Shaping a nanobody against a muconolactone isomerase family protein

The surface covered by the nanobody was largely helical, a patch of alanines and leucines bordered by loops and by acidic and polar side chains. It belonged to a muconolactone Delta-isomerase family protein from an unclassified Salinisphaera. All structures and effects here came from a structure prediction model, and real binding may differ.

Target sequence: MDVFFRVQLTKPESMSLAEFFEVWISETEAVMGARDAGVIKWVYKVAGQYEVLGVIAVDSAEHLDELIHQLPVWRDSAGHTVVDMEWLPLTDYAAWSTQMKAHNAG

Starting nanobody: DVQLVESGGGLVHPGGSLRLSCAASGRTVSSYMLGWFRQAPGKDREFVAAIAARSDNTYYADSVQGRFTISRDNDKNSVYLQMNSLKPEDTAVYYCAAITVFTSGPTVESVKYWGRGTQVTVSS

Computed backbone of the complex, before any changes:
Amino acid sequence: MDVFFRVQLTKPESMSLAEFFEVWISETEAVMGARDAGVIKWVYKVAGQYEVLGVIAVDSAEHLDELIHQLPVWRDSAGHTVVDMEWLPLTDYAAWSTQMKAHNAG
Amino acid sequence: DVQLVESGGGLVHPGGSLRLSCAASGRTVSSYMLGWFRQAPGKDREFVAAIAARSDNTYYADSVQGRFTISRDNDKNSVYLQMNSLKPEDTAVYYCAAITVFTSGPTVESVKYWGRGTQVTVSS
């Protein structure tokens, strides 16, 4: 299943800008690797904001949870720079159209 | 947990070929890239080749590019390394590896599970 994600980071006052960017560098390298591996279908950074959007392909909720814990932020205890996350499970748009047609035919 | 079992190692003359196989099992095996590392005597373990979890992307060390081919059979949860034009410097223990997809390139630090290793010896 595909899952849309939105991840928001904030620089804590106790962290220098350089330290905050070290967190982002590690995370972006991991995320680009997952994109090259086909697990992340697309990913973008929101211009002017510390916010990342994308779609990750997983087999189950358990698979998603396993993959999230491999990210540098979670794996390496890279601190509490993640201030918000949204996860929206997605279905195929054509499959939804098919389901509605089957409902009305029966 | 992932378990990795290598086979196909052996002794071969320079210029020869070998095919390594790795059977992967476990509930989370689809979470990882699969690949090969090697360790020659007295050297650090080094990356050889990997194949992506959900795409056809393959990754090779410069020293093996064009001579080695990695492939994956998802039905059997297996990965294969076809090694051609073997050289004495390819002599090493070859390890199958389950590698996090969250890496810019496979390194020893990106490996979550290792196989037991299989010896490849290239000798005249």

Residues were numbered sequentially along each chain, without an antibody numbering scheme. Every mutation was in the nanobody, and each mutant was compared with the baseline, the best design up to that point.

The first mutant combined A52W and N57E in CDR2. Ala52 had packed on the target's Ala37, and Asn57 had hydrogen-bonded to the backbone of its Asp36. The pair was predicted to be harmful. No reliable pose emerged; tryptophan may have been too bulky, or glutamate repelled by the aspartate.

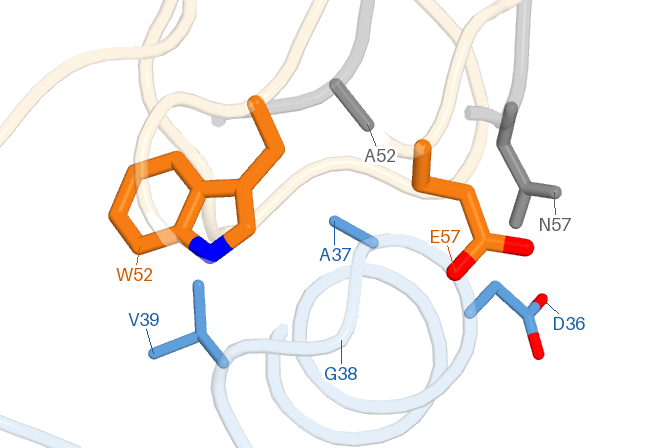
A52W and N57E near target Asp36 and Ala37, with old side chains gray, new ones orange and target residues blue. Each close-up shows one of several predicted models, with close polar atoms joined by dashes; the discussion ignores those that don't recur across predictions.

A52N came next, with R54G. Arg54 had made a backbone hydrogen bond to the target's Ala37, packed on Gly38 and Val39, and formed a salt bridge with Asp59. This mutant was predicted to be harmful. Its placement was uncertain, perhaps because glycine gave up both packing and charge.

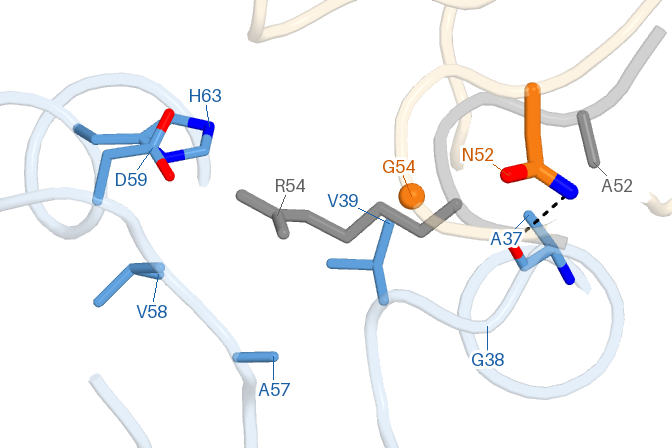
R54G and A52N near target Ala37, Val39 and Asp59.

A53Y, F102H and T103S spanned CDR2 and CDR3. Ala53 and Thr103 had only grazed the target, whereas Phe102 lay against its Ala30, Ala34, Leu67, Gln70 and Leu71. The combination was predicted to be harmful and gave no dependable complex. Polar histidine plausibly suited that greasy patch poorly, though it was not tested alone.

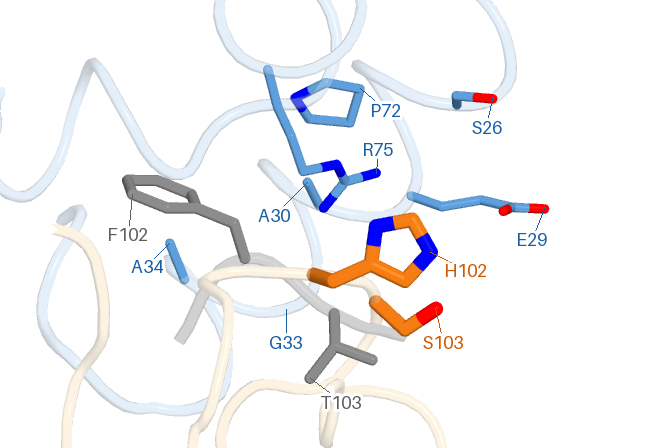
F102H and T103S near target Ala30, Gly33 and Ala34.

S30T, A53Q and F102Y revisited two of those positions and altered CDR1, where Ser30 had hydrogen-bonded to the target's Asp59. Together they were predicted to be helpful and became the baseline. Tyr102 kept the ring's packing and added a hydrogen bond to the backbone of target Leu67, a possible source of the gain. Thr30 and Gln53 made little contact, and the nanobody's Thr100 lost its bond to target Gln70.

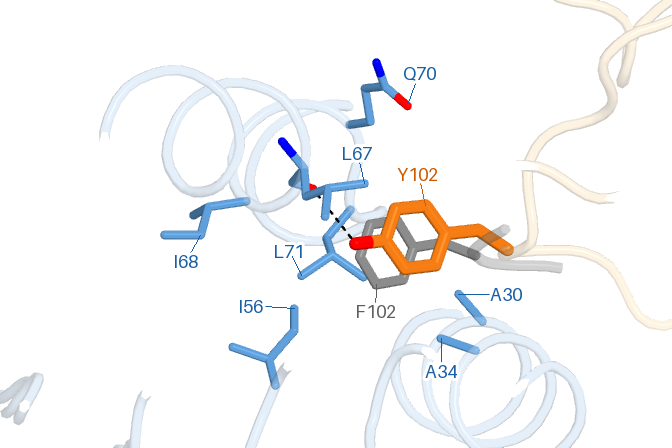
F102Y among target Ala30, Ala34, Leu67 and Leu71.

T30S and Y102F reversed two of those mutations, accompanied by R54G. Thr30 had skimmed the target's Asp59, Arg54 had paired with it, and Tyr102 had bonded to Leu67. The set was predicted to be very harmful. No trustworthy pose remained, and since both restored residues had served in the starting design, suspicion fell on glycine.

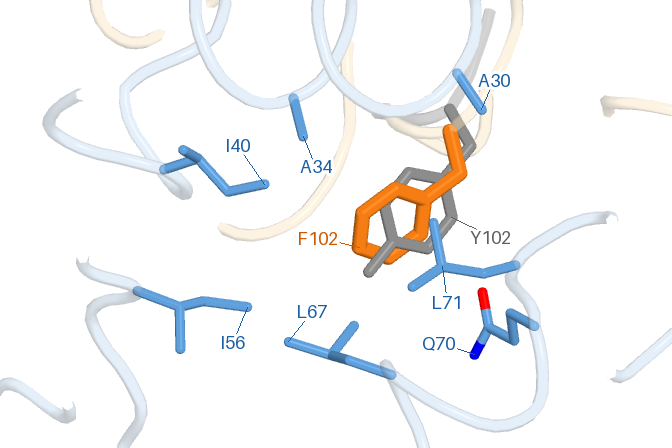
Y102F near target Ala34, Leu67 and Leu71.

S31V and N57K replaced two hydrogen-bonding residues, Ser31 at the target's His63 and Asn57 at the backbone of its Asp36. They were predicted to be strongly harmful. The model could not settle on a complex, leaving the cause unclear.

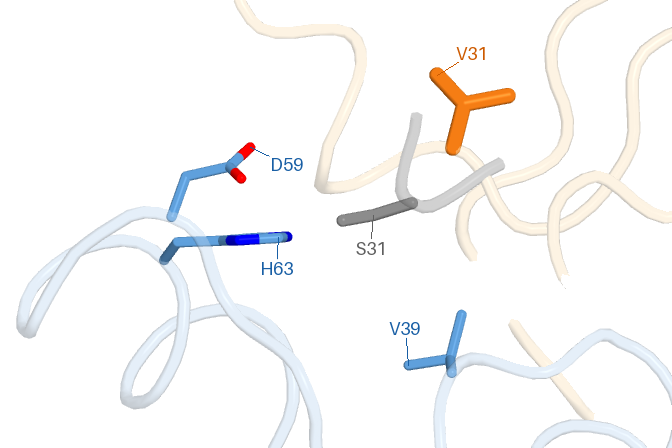
S31V, overlaid on the baseline pose, near target Asp59 and His63.

T30D, M33K and S55E introduced three charges. Thr30 and Met33 had brushed the target's Asp59 and Ala37, respectively, while Ser55 had bonded to the Asp36 backbone and packed on Ala37. The result was predicted to be very harmful, with no convincing pose. The new acids may have been repelled by the target's aspartates.

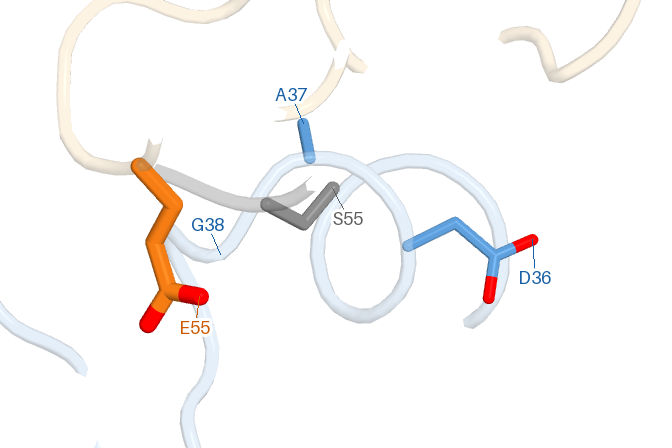
S55E beside target Asp36 and Ala37.

T100S removed a methyl group from a CDR3 residue that lightly touched the target's Gln70. It was predicted to be harmless, ranking about level, and the baseline stayed. Serine made the same faint contact, suggesting that the methyl contributed little.

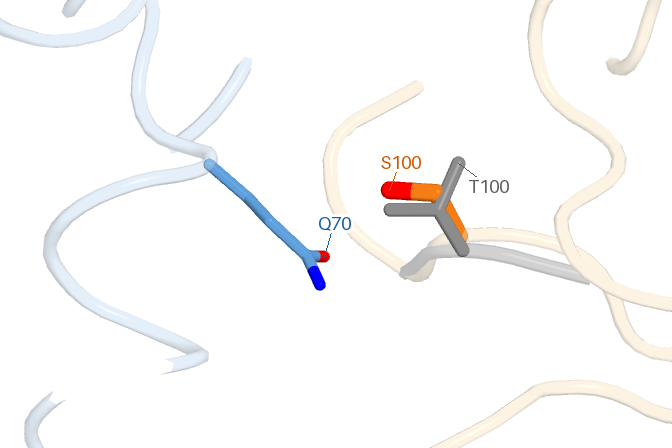
T100S beside target Gln70.

Y32K and K112A changed two peripheral residues, both just reaching the target's Glu66, with Lys112 also near Gln70. This pairing was predicted to be severely harmful. No reliable pose was found, which such faint contacts did not explain.

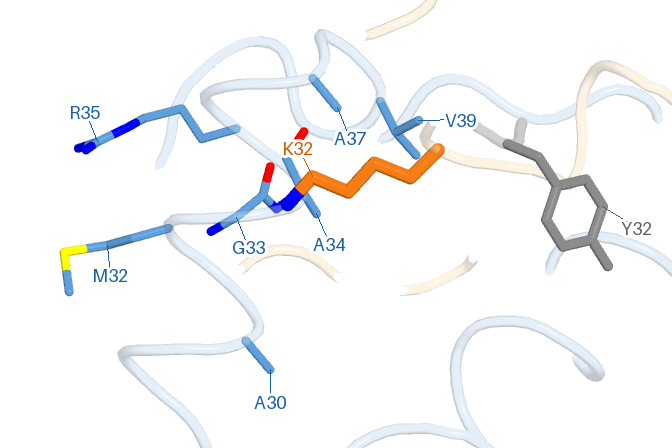
Y32K, overlaid on the baseline pose, with target Gly33, Ala34 and Ala37.

T28D and S55Y altered Thr28, which rested on the target's His63, and Ser55, which met its Asp36 and Ala37. The mutant was predicted to be very harmful, and its position was unresolved. Aspartate may have sat badly near target Asp59, or tyrosine may have crowded the site.

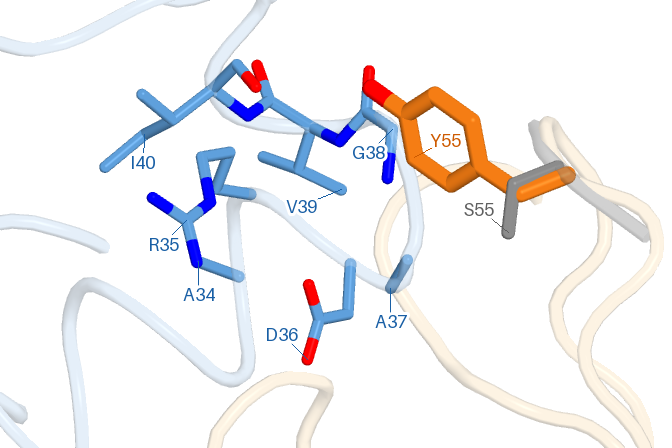
S55Y, overlaid on the baseline pose, near target Asp36 and Ala37.

V101Y enlarged a CDR3 residue that packed on the target's Ala34, Ala37 and Val39 and made a backbone hydrogen bond to Ala34. On its own it was predicted to be highly harmful. No credible complex formed, probably because the ring could not fit where valine had nestled.

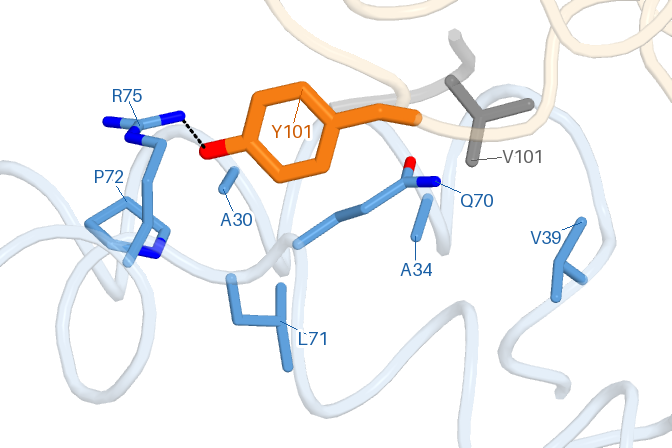
V101Y near target Ala34 and Val39.

S55N changed only the serine that bonded to the target's Asp36 backbone and packed on Ala37. It was predicted to be very helpful and was carried forward. Asn55 kept both contacts, and the nanobody's Arg54 gained packing on target Ala57. The amide may have seated the loop better, although the contacts hardly accounted for so large a gain.

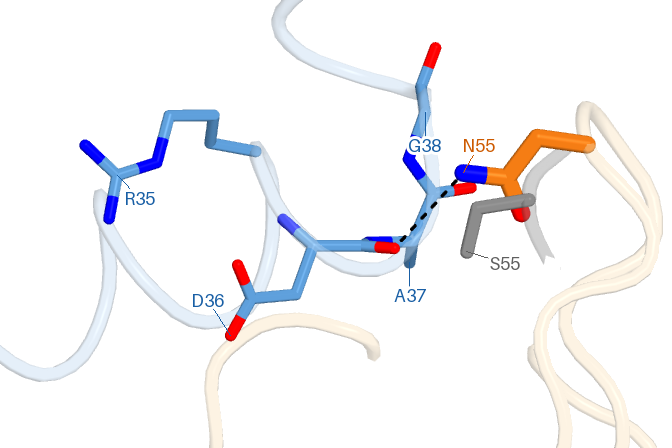
S55N beside target Asp36 and Ala37.

Y102F and K112Y removed the hydroxyl bonded to the target's Leu67 and replaced a lysine that had no steady contact. The two were predicted to be helpful, and both were kept. Phe102 preserved the ring's packing, so the hydroxyl seemed dispensable, while Tyr112 added packing on target Gln70. In CDR1, Tyr32 and the Arg27 backbone gained hydrogen bonds to target Glu66 and His63, respectively, as Ser31 lost its bond to His63.

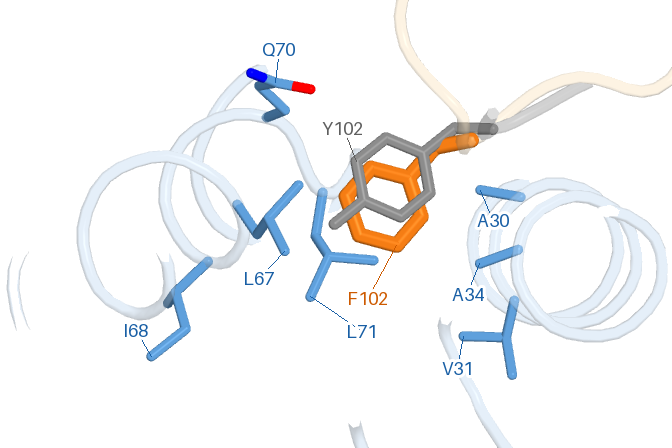
Y102F among target Ala30, Ala34, Leu67 and Leu71.

S31F and N57L put hydrophobic side chains in place of Ser31, now against the target's Leu67, and Asn57, still bonded to its Asp36 backbone. Predicted to be helpful, they entered the baseline. Phe31 spread over target Ala57, Val58, Asp59 and His63, and Leu57 packed on Asp36. The nanobody's Arg27 gained a salt bridge to target Asp59. Broader packing and this charge pair apparently outweighed hydrogen bonds lost by Arg27, Thr30, Tyr32 and Asn57.

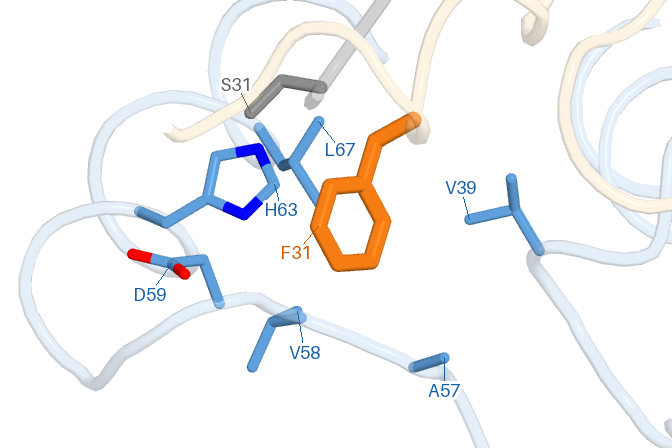
S31F against target Ala57, Val58, Asp59 and His63.

T28M and Y32V replaced Thr28, packed on the target's His63, and Tyr32, by then hydrogen-bonded to its Gln70. The mutant was predicted to be very harmful. Met28 merely brushed target Asp59 and Val32 made no steady contact, so CDR1 had probably lost two supports.

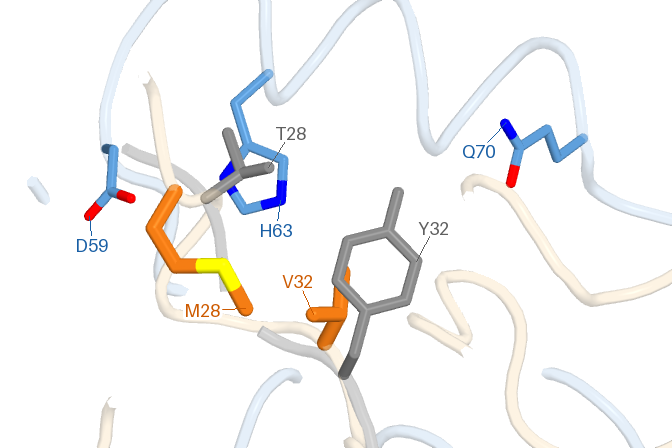
T28M and Y32V near target Asp59, His63 and Gln70.

R54G was then tried alone, removing an arginine that now packed on the target's Val39. It too was predicted to be very harmful. Gly54 had no lasting contact, and the nanobody's Arg27 and Phe31 lost their hold on target Asp59, despite new contacts from Thr30, Asn55 and Leu57. Lost packing and a floppier loop were likely causes, consistent with both earlier Gly54 mutants.

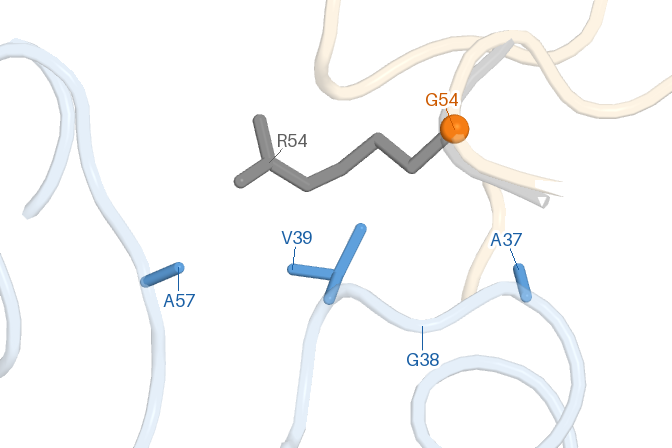
R54G near target Ala37, Gly38 and Val39.

L57S, V101I and Y112R changed the residues packed on the target's Asp36, its patch around Ala34, and its Gln70, respectively. The trio was predicted to be strongly harmful. Yet Ser57 bonded to the target's Asp36 backbone, Ile101 also reached Leu67, and Arg112 formed a salt bridge with Glu66. The larger isoleucine may have shifted the nanobody, whose Thr28 left target His63, Phe31 left Ala57, and Arg27 swapped Asp59 for Glu62, but no mutation was isolated.

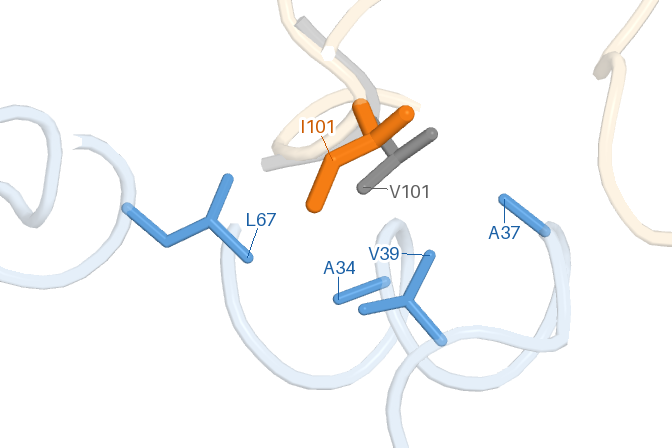
V101I near target Ala34, Ala37, Val39 and Leu67.

The best design overall carried S30T, S31F, A53Q, S55N, N57L and K112Y. It ranked far above the start, with a confidently predicted interface.

Final nanobody: DVQLVESGGGLVHPGGSLRLSCAASGRTVTFYMLGWFRQAPGKDREFVAAIAQRNDLTYYADSVQGRFTISRDNDKNSVYLQMNSLKPEDTAVYYCAAITVFTSGPTVESVYYWGRGTQVTVSS

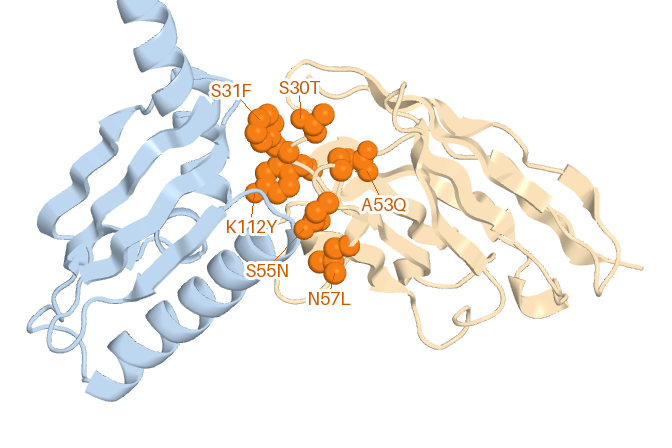
The final complex, with the target pale blue, the nanobody pale orange and side chains that differ from the start as orange spheres.

The predictions favored a hydrophobic center in CDR3: a compact valine at 101 against the target's Ala34, Ala37 and Val39, and phenylalanine or tyrosine at 102 against its Ala30, Leu67 and Leu71. In CDR2 they favored alanine at 52, arginine at 54 over target Val39, and especially asparagine at 55, bonded to the target's Asp36 backbone. Support for the rim came from combined mutations: the nanobody's Thr28 and Phe31 around target His63, Leu57 on Asp36, and Tyr32 and Tyr112 at Gln70.

The clearest things to avoid were glycine at 54 and a bulky ring at 101. Mutants placing acids near the target's Asp36 or Asp59 also fared poorly, though always alongside other mutations. Added hydrogen bonds and salt bridges did not guarantee a better prediction when established packing was disturbed.